# Designing a minibinder for a tetratricopeptide repeat protein

The target is a tetratricopeptide repeat protein from an uncultured Campylobacter species.

Target sequence: MYYKGIAGIEQNYKEAARLLKVTCDIGDPMACNNLGIMYNNGYGVKKDITKAVSCYKYACNKNNWRGCSSLGAYNIALGNKNTAVKYYKKACELGKNDSEAQNPSNKDFWQLTCELYKKLK

Starting binder: QTVVELAFEAFAEEPIQKAKKLADKLREALEEEEEGDEEDSEDSELIKIYLRYFAKFQARAGTNSPVLNQAFFLSQFSKFADRLLKNRKK

Predicted complex (target, then binder):
Amino acid sequence: MYYKGIAGIEQNYKEAARLLKVTCDIGDPMACNNLGIMYNNGYGVKKDITKAVSCYKYACNKNNWRGCSSLGAYNIALGNKNTAVKYYKKACELGKNDSEAQNPSNKDFWQLTCELYKKLK
Amino acid sequence: QTVVELAFEAFAEEPIQKAKKLADKLREALEEEEEGDEEDSEDSELIKIYLRYFAKFQARAGTNSPVLNQAFFLSQFSKFADRLLKNRKK
């Protein structure tokens, strides 16, 4: 309901994670990708990379380009170049016709995904 | 949805500061490679790509960039950069 500096920010993170869990459970792929980010960084939840990846996989399987890009980055971090290339390819292709990816506010992030695919393939 | 927006507004300062620190480390790594008379590696090329897109993100500072873009970028940038910096210590 209210917050005071850092304590309020932590409470907002916890509330956001709770809401993202509900929305992801309903099947919203963008909410699942965002929940994955929360688990990846420990925002509002304990850091849990396994849960983050599960969230990203759901989002990517529902053709959310950001979820696929997140899986690409995860696999680069593991050293799994061939797997990362497959996910970056899918993310780049999905975003080509995605109005959210093509929005000028977002296009650089999609272009980054495509450039990484091109470099690593 | 309002709580989600508030949480992601709080991301804006933290992700940017973390990304700046990682960018500085990556720039130092590139400078060391150039001084070491080494050829460009795949890691160096990837670092250059990330730094170019970080610069584009910073050039839009002061625009109404969605907070989710900042969190998304940081999550990918920091995880990738940490791996690249660890590989250079081998």
């Amino acid at each position: 309901m209210y917050y005071k500096g850092i304590a309020g920010i932590e409470q907002n993170y916890k509330e956001a994670a709770r809401l993202l869990k509900v929305t992801c459970d309903i099947g919203d792929p963008m909410a699942c990708n965002n929940l994955g980010i929360m688990y990846n960084n420990g925002y509002g939840v304990k850091k849990d990379i396994t849960k983050a990846v599960s969230c990203y996989k759901y989002a990517c399987n529902k053709n959310n380009w950001r979820g696929c890009s997140s899986l690409g980055a995860y696999n680069i971090a593991l050293g799994n170049k061939n797997t990362a290339v497959k996910y970056y390819k899918k993310a780049c292709e999905l975003g080509k016709n995605d109005s959210e990816a093509q929005n000028p506010s977002n296009k650089d992030f999609w272009q980054l995904t495509c450039e990484l695919y091109k470099k690593l393939k | 949805q309002t709580v989600v927006e508030l949480a992601f507004e709080a991301f804006a300062e933290e992700p940017i500061q973390k990304a700046k620190k990682l960018a500085d480390k990556l720039r130092e790594a590139l400078e060391e490679e150039e001084e070491g008379d080494e050829e460009d590696s795949e890691d160096s090329e990837l670092i250059k790509i990330y730094l170019r897109y970080f610069a584009k993100f910073q050039a839009r500072a002061g625009t109404n960039s969605p907070v989710l873009n900042q969190a998304f970028f940081l999550s990918q940038f920091s995880k990738f950069a940490d791996r690249l910096l660890k590989n250079r210590k081998k």

All structures and changes in binding described here are computed predictions, not measurements.

## The binder's N-terminus

What does Q1->L in the binder do to predicted binding?

Prediction: Nothing notable; binding holds steady. Q1 sits in a loop at the tip of the binder and only grazes the target's T23. Leucine finds no lasting partner, and elsewhere binder F57 loses its contact with target F109. The parent sequence, meaning the best design so far, stays as it is.

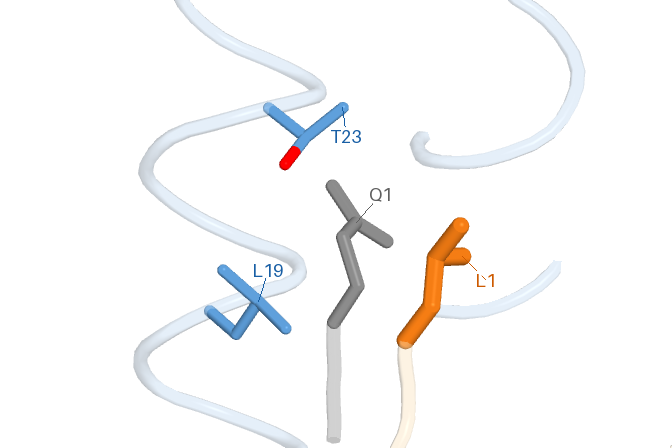
Q1->L near target L19 and T23, with the old side chain gray, the new one orange and target residues blue. In every panel, a dashed line is a polar contact in that particular model; the description keeps to bonds found in a majority of the models.

In which direction does the modelled affinity move with Q1->H?

Prediction: Nowhere; it stays put. Histidine offers a polar ring, but like leucine it makes no steady contact with the target. This position probably lies too far out to matter much, and the parent sequence keeps Q1.

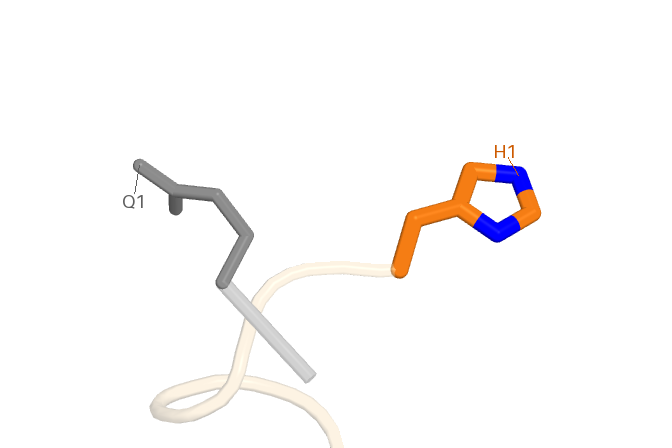
Q1->H, with the old binder laid onto the new pose and no target residue close enough to draw.

## The helical faces that meet the target

Is the L46->W mutant expected to retain, exceed or fall short of the binding of the parent sequence?

Prediction: It falls short. L46, on binder helix 2, rests against target K119 and L120. Tryptophan keeps L120 and reaches target I76 and L116, but lets go of K119. Elsewhere, binder Y53 gains packing against target E115, while binder P66 leaves target S105 and binder S75 loses its hydrogen bond to target N41. The bulky ring may shift how the binder sits, so reaching more hydrophobic surface need not help. The swap is dropped.

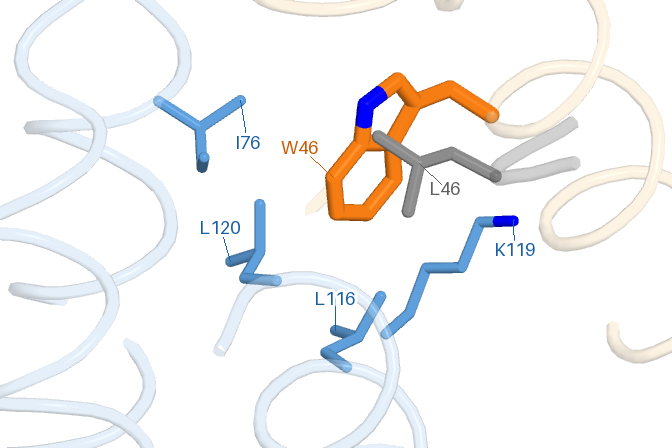
L46->W among target I76, L116, K119 and L120.

Does the L46->F mutant show enhanced predicted affinity over the parent sequence?

Prediction: No, diminished. Phenylalanine lies against target L116 and L120 and also gives up K119. Binder P66 again leaves target S105, and binder V3 leaves target E15. Taken together, the two aromatic mutants suggest that leucine's smaller, branched shape fits here better than a ring. L46 stays.

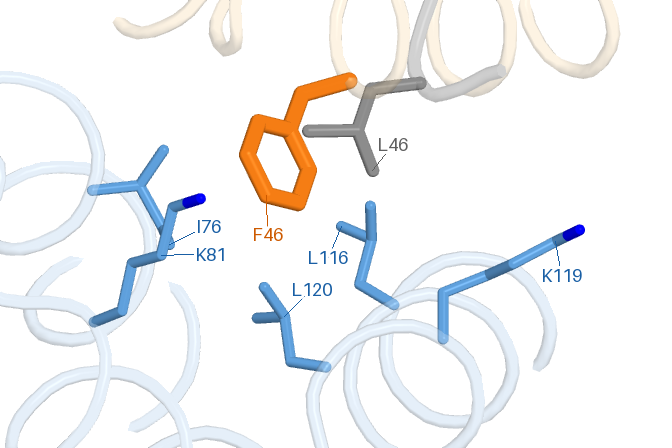
L46->F with target I76, K81, L116, K119 and L120.

True or false: the L68->F mutant would outperform the parent sequence in computed binding.

Prediction: False, the two would tie. On binder helix 3, either side chain leans on target N34, and the larger ring finds no new partner. The hydrogen bond from binder S75 to target N41 disappears without an evident net cost. The parent sequence keeps L68.

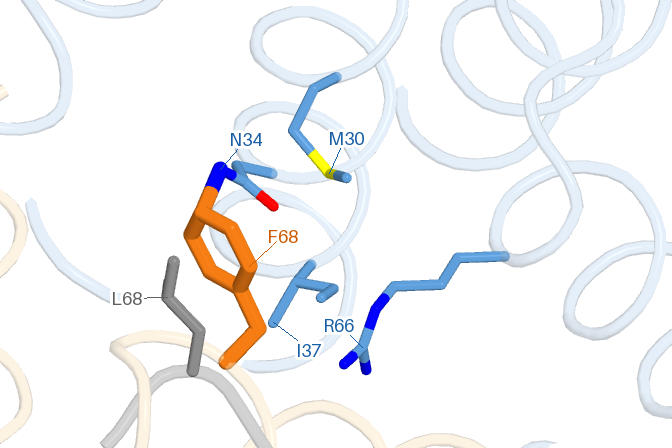
L68->F beside target M30, N34, I37 and R66.

What does E14->F + Y53->R + L74->A do to modelled binding?

Prediction: It weakens binding greatly. In the parent sequence, E14 on helix 1 and L74 on helix 3 only brush target Y43. Binder Y53, on helix 2, does much more, lying against target D108, Q111 and L112 and hydrogen-bonding to E115.

The mutant cannot be placed reliably on the target, so its contacts are unknown. Arginine might seem suited to those acidic neighbors, yet it lacks tyrosine's aromatic surface. That loss is a plausible cause, though the other swaps could also contribute, perhaps by disturbing the fold. None is kept.

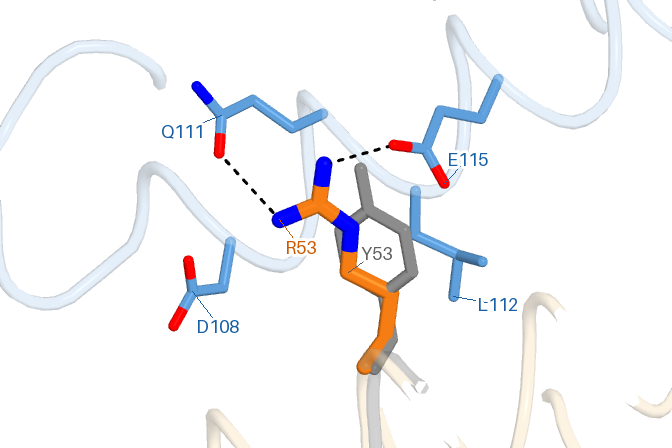
Y53->R with target D108, Q111, L112 and E115.

Which way does the computed affinity move with F11->E + L46->E + F73->D?

Prediction: Sharply downward. Each binder helix loses a hydrophobic side chain that meets the target: F11 against target Y13, L46 against target K119 and L120, and F73 against target F109 and L112. No trustworthy bound arrangement emerges for the mutant. Stripping water from carboxylates to bury them is costly, which likely explains the result, although no single swap can be blamed. All three are discarded.

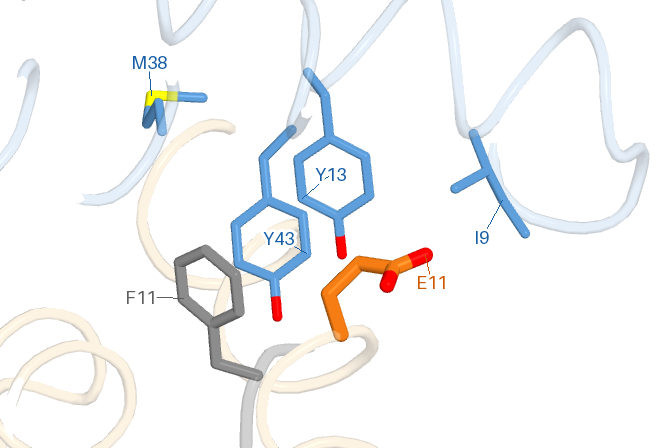
F11->E among target I9, Y13, M38 and Y43.

Does the V3->A mutant retain, exceed or fall short of the parent sequence's predicted binding?

Prediction: It retains it. V3, early in binder helix 1, touches target E15 and A16, whereas alanine touches A16 and L19. The smaller side chain seems to trade one modest contact for another, and V3 stays.

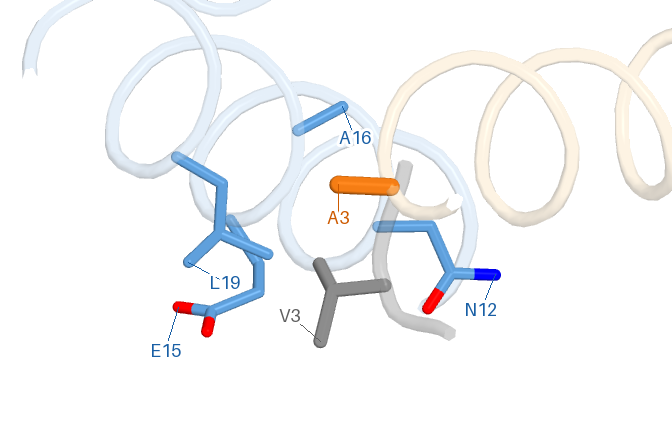
V3->A near target N12, E15, A16 and L19.

Is the L6->R mutant expected to show enhanced affinity over the parent sequence?

Prediction: No, comparable. Neither side chain at this helix 1 position engages the target steadily, so the new charge has no partner there. Farther off, binder S75 switches its hydrogen bond from target N41 to N40. The swap is not carried forward.

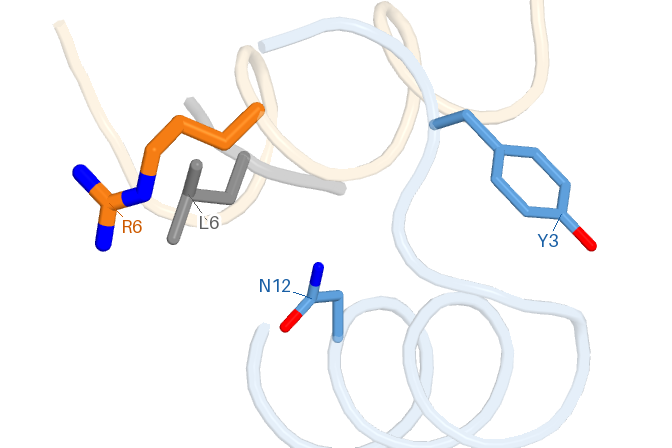
L6->R with target Y3 and N12.

## The middle of the interface and its rim

True or false: the Q76->W mutant would beat the parent sequence in modelled binding.

Prediction: False, it would underperform by a wide margin. Q76, on binder helix 3, hydrogen-bonds to target S69 and fits against A73. With tryptophan, the binder has no dependable placement on the target. A large, rigid ring probably cannot fit against these small residues or reproduce the amide's hydrogen bond. Q76 stays.

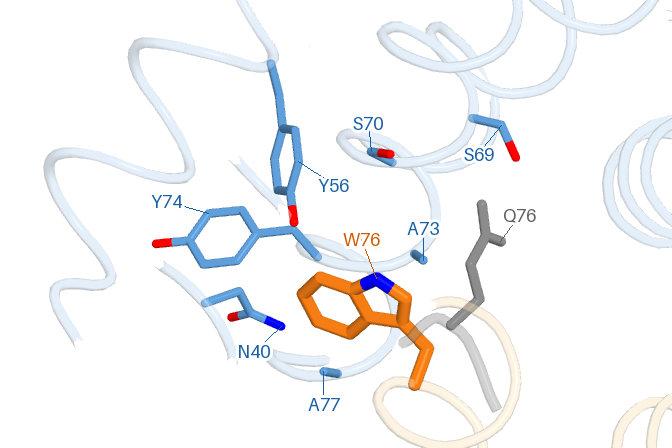
Q76->W among target N40, Y56, S69, S70, A73, Y74 and A77.

What does S75->T do to predicted binding?

Prediction: It strengthens binding. S75, on binder helix 3, hydrogen-bonds to target N41. Threonine preserves that bond and adds packing against target N40. Elsewhere, binder Y53 settles against target E115, and binder R83 loses its hydrogen bond to the backbone of target I76. The likely benefit is a methyl group that fills a little space while the hydroxyl keeps its job. This mutant becomes the parent sequence.

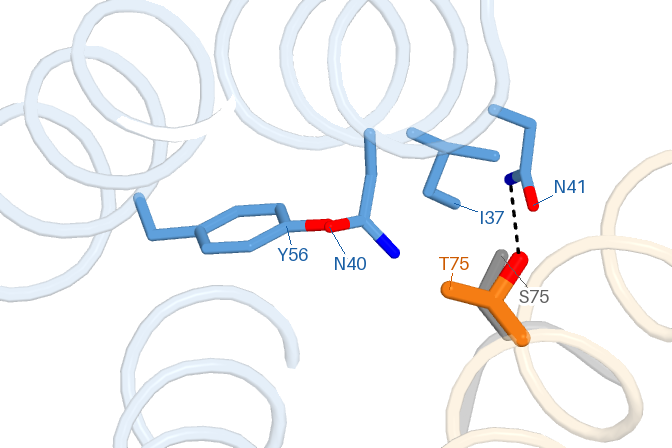
S75->T beside target I37, N40, N41 and Y56.

In which direction does the expected affinity move with P15->G?

Prediction: Upward. P15, in binder helix 1, only skims target Y43, and glycine makes no steady contact, so contacts at this position do not explain the gain.

The changes lie elsewhere. Binder V3 now meets target N12, binder F8 meets target N34, and binder F11 gains a backbone hydrogen bond with target Y13. Contacts fade between binder V3 and target L19, binder Y53 and target E115, and binder F72 and target I37. Removing proline's backbone constraint may let helix 1 settle differently. G15 joins T75 in the parent sequence.

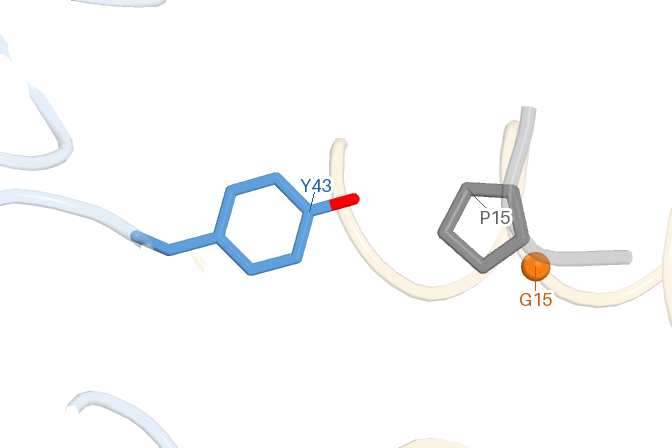
P15->G near target Y43.

Does the N69->S mutant retain, exceed or fall short of the computed binding of the parent sequence?

Prediction: It exceeds it. N69, on binder helix 3, hydrogen-bonds to target R66, N106 and the backbone of S105, and presses against N106 and F109. Serine keeps the bonds to R66 and N106 and the contact with F109, giving up the rest.

Meanwhile, binder A7, F11 and F57 gain contacts with target N12, I37 and F109 respectively, and binder P66 leaves target S105. A shorter polar side chain may let the surrounding surfaces fit more closely. S69 is carried forward.

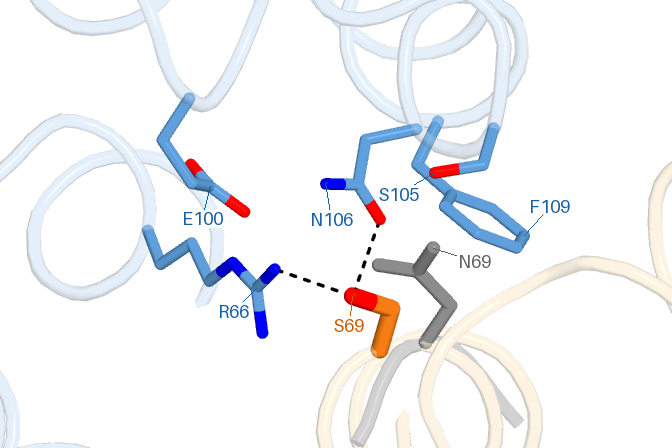
N69->S with target R66, E100, S105, N106 and F109.

Does the F11->M + Y50->W + K79->M mutant show enhanced modelled affinity over the parent sequence?

Prediction: Yes, enhanced. On binder helix 1, F11 touches target I37, N41 and Y43 and has its backbone hydrogen bond with Y13. The more flexible M11 keeps only Y43 of these and adds target M38, while nearby binder E14 comes to rest on Y43. On helix 2, W50 covers target L112 and L116 as Y50 does, but with a larger ring. On helix 3, K79 touches only target A77, whereas M79 also reaches A73 and Y74.

Replacing a charged tip with a nonpolar one plausibly suits that last patch, but the swaps arrive together and none can take the credit alone. All three enter the parent sequence.

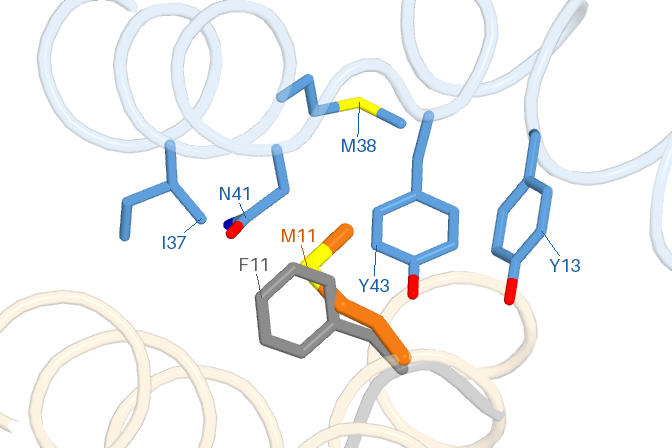
F11->M among target Y13, I37, M38, N41 and Y43.

## The charged edge of binder helix 2

True or false: the E42->L mutant is predicted to bind better than the parent sequence.

Prediction: False, the two would tie. Binder E42 lies against target K81 and L120 and forms a salt bridge with K81. Leucine loses the bridge, keeps both neighbors and adds target K119. Extra packing may offset the lost charge pair. E42 stays.

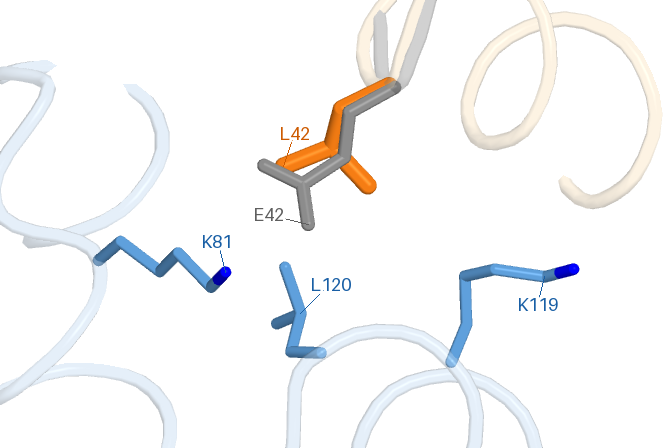
E42->L beside target K81, K119 and L120.

What does R52->K do to computed binding?

Prediction: Nothing notable; it holds steady. Arginine and lysine both form a salt bridge with target E115, suggesting that either positive group serves. The parent sequence keeps R52.

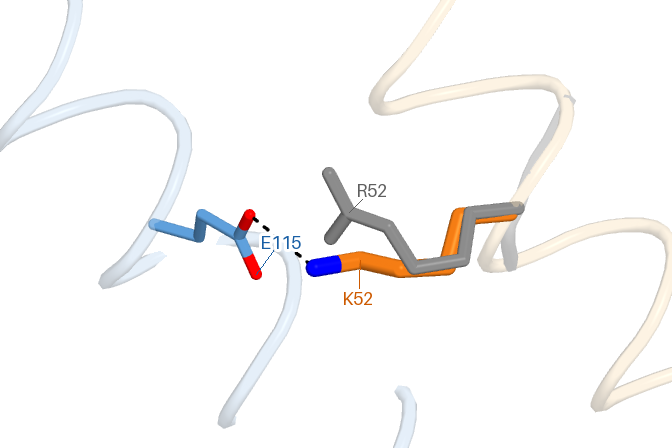
R52->K with target E115.

Which way does the predicted affinity move with I49->Y + R52->H + N64->L?

Prediction: Downward. Binder I49 nestles against target E115, L116 and K119, but tyrosine keeps only E115. H52, shorter than arginine and usually uncharged, loses the salt bridge to E115. In the binder's loop, position 64 just grazes target S105 with either side chain.

Binder Y53 also slips off target D108 and Q111, and binder S65 loses a hydrogen bond to the backbone of target S105, although binder P66 regains contact with S105. A poorer fit along helix 2 seems likely, but the swaps' effects cannot be separated. None is kept.

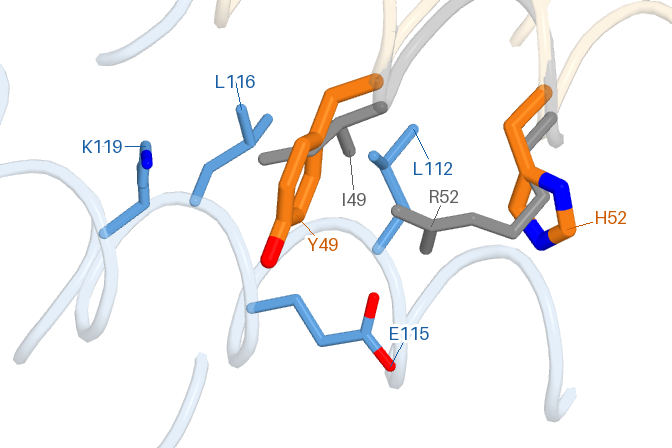
I49->Y + R52->H with target L112, E115, L116 and K119.

## The whole interface

The best design carries F11->M + P15->G + Y50->W + N69->S + S75->T + K79->M and is predicted to bind far better than the starting binder.

Final binder: QTVVELAFEAMAEEGIQKAKKLADKLREALEEEEEGDEEDSEDSELIKIWLRYFAKFQARAGTNSPVLSQAFFLTQFSMFADRLLKNRKK

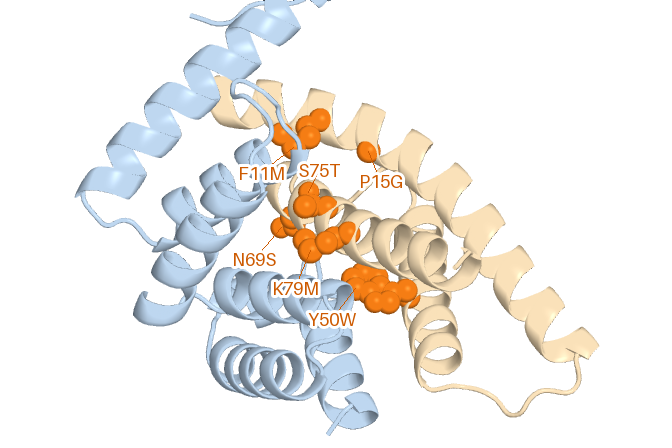
The final complex, with the target pale blue, the binder pale orange and side chains that differ from the start as orange spheres.

The predictions favor broad hydrophobic contact from all three binder helices. On helix 1, V4, F8 and M11 cover target A16, L20, I37, M38 and Y43, and glycine is preferred to proline at binder position 15. On helix 2, branched L46 and I49 and aromatic W50, Y53 and F57 line the target helix from F109 to L120. On helix 3, aromatic F72 and F73 meet target F109, while M79 and F80 cover target A73, Y74, I76 and A77. M11, W50 and M79 are supported only as a set, and several of the other positions only by their modelled contacts.

Between these patches, the predictions favor modestly sized hydrogen-bonding side chains on the binder: serine at 69 for target R66 and N106, threonine at 75 for target N41, and glutamine at 76 for target S69 and S70. Either arginine or lysine at binder position 52 pairs with target E115. The swaps tried at binder positions 1, 3, 6, 42 and 68 make little predicted difference.

The predictions disfavor aromatic rings at binder position 46 and, strongly, tryptophan at 76. With less certainty about the individual swaps, they also argue against combinations that put acids on the hydrophobic face, replace Y53, or disrupt the packing of I49 together with the salt bridge from position 52.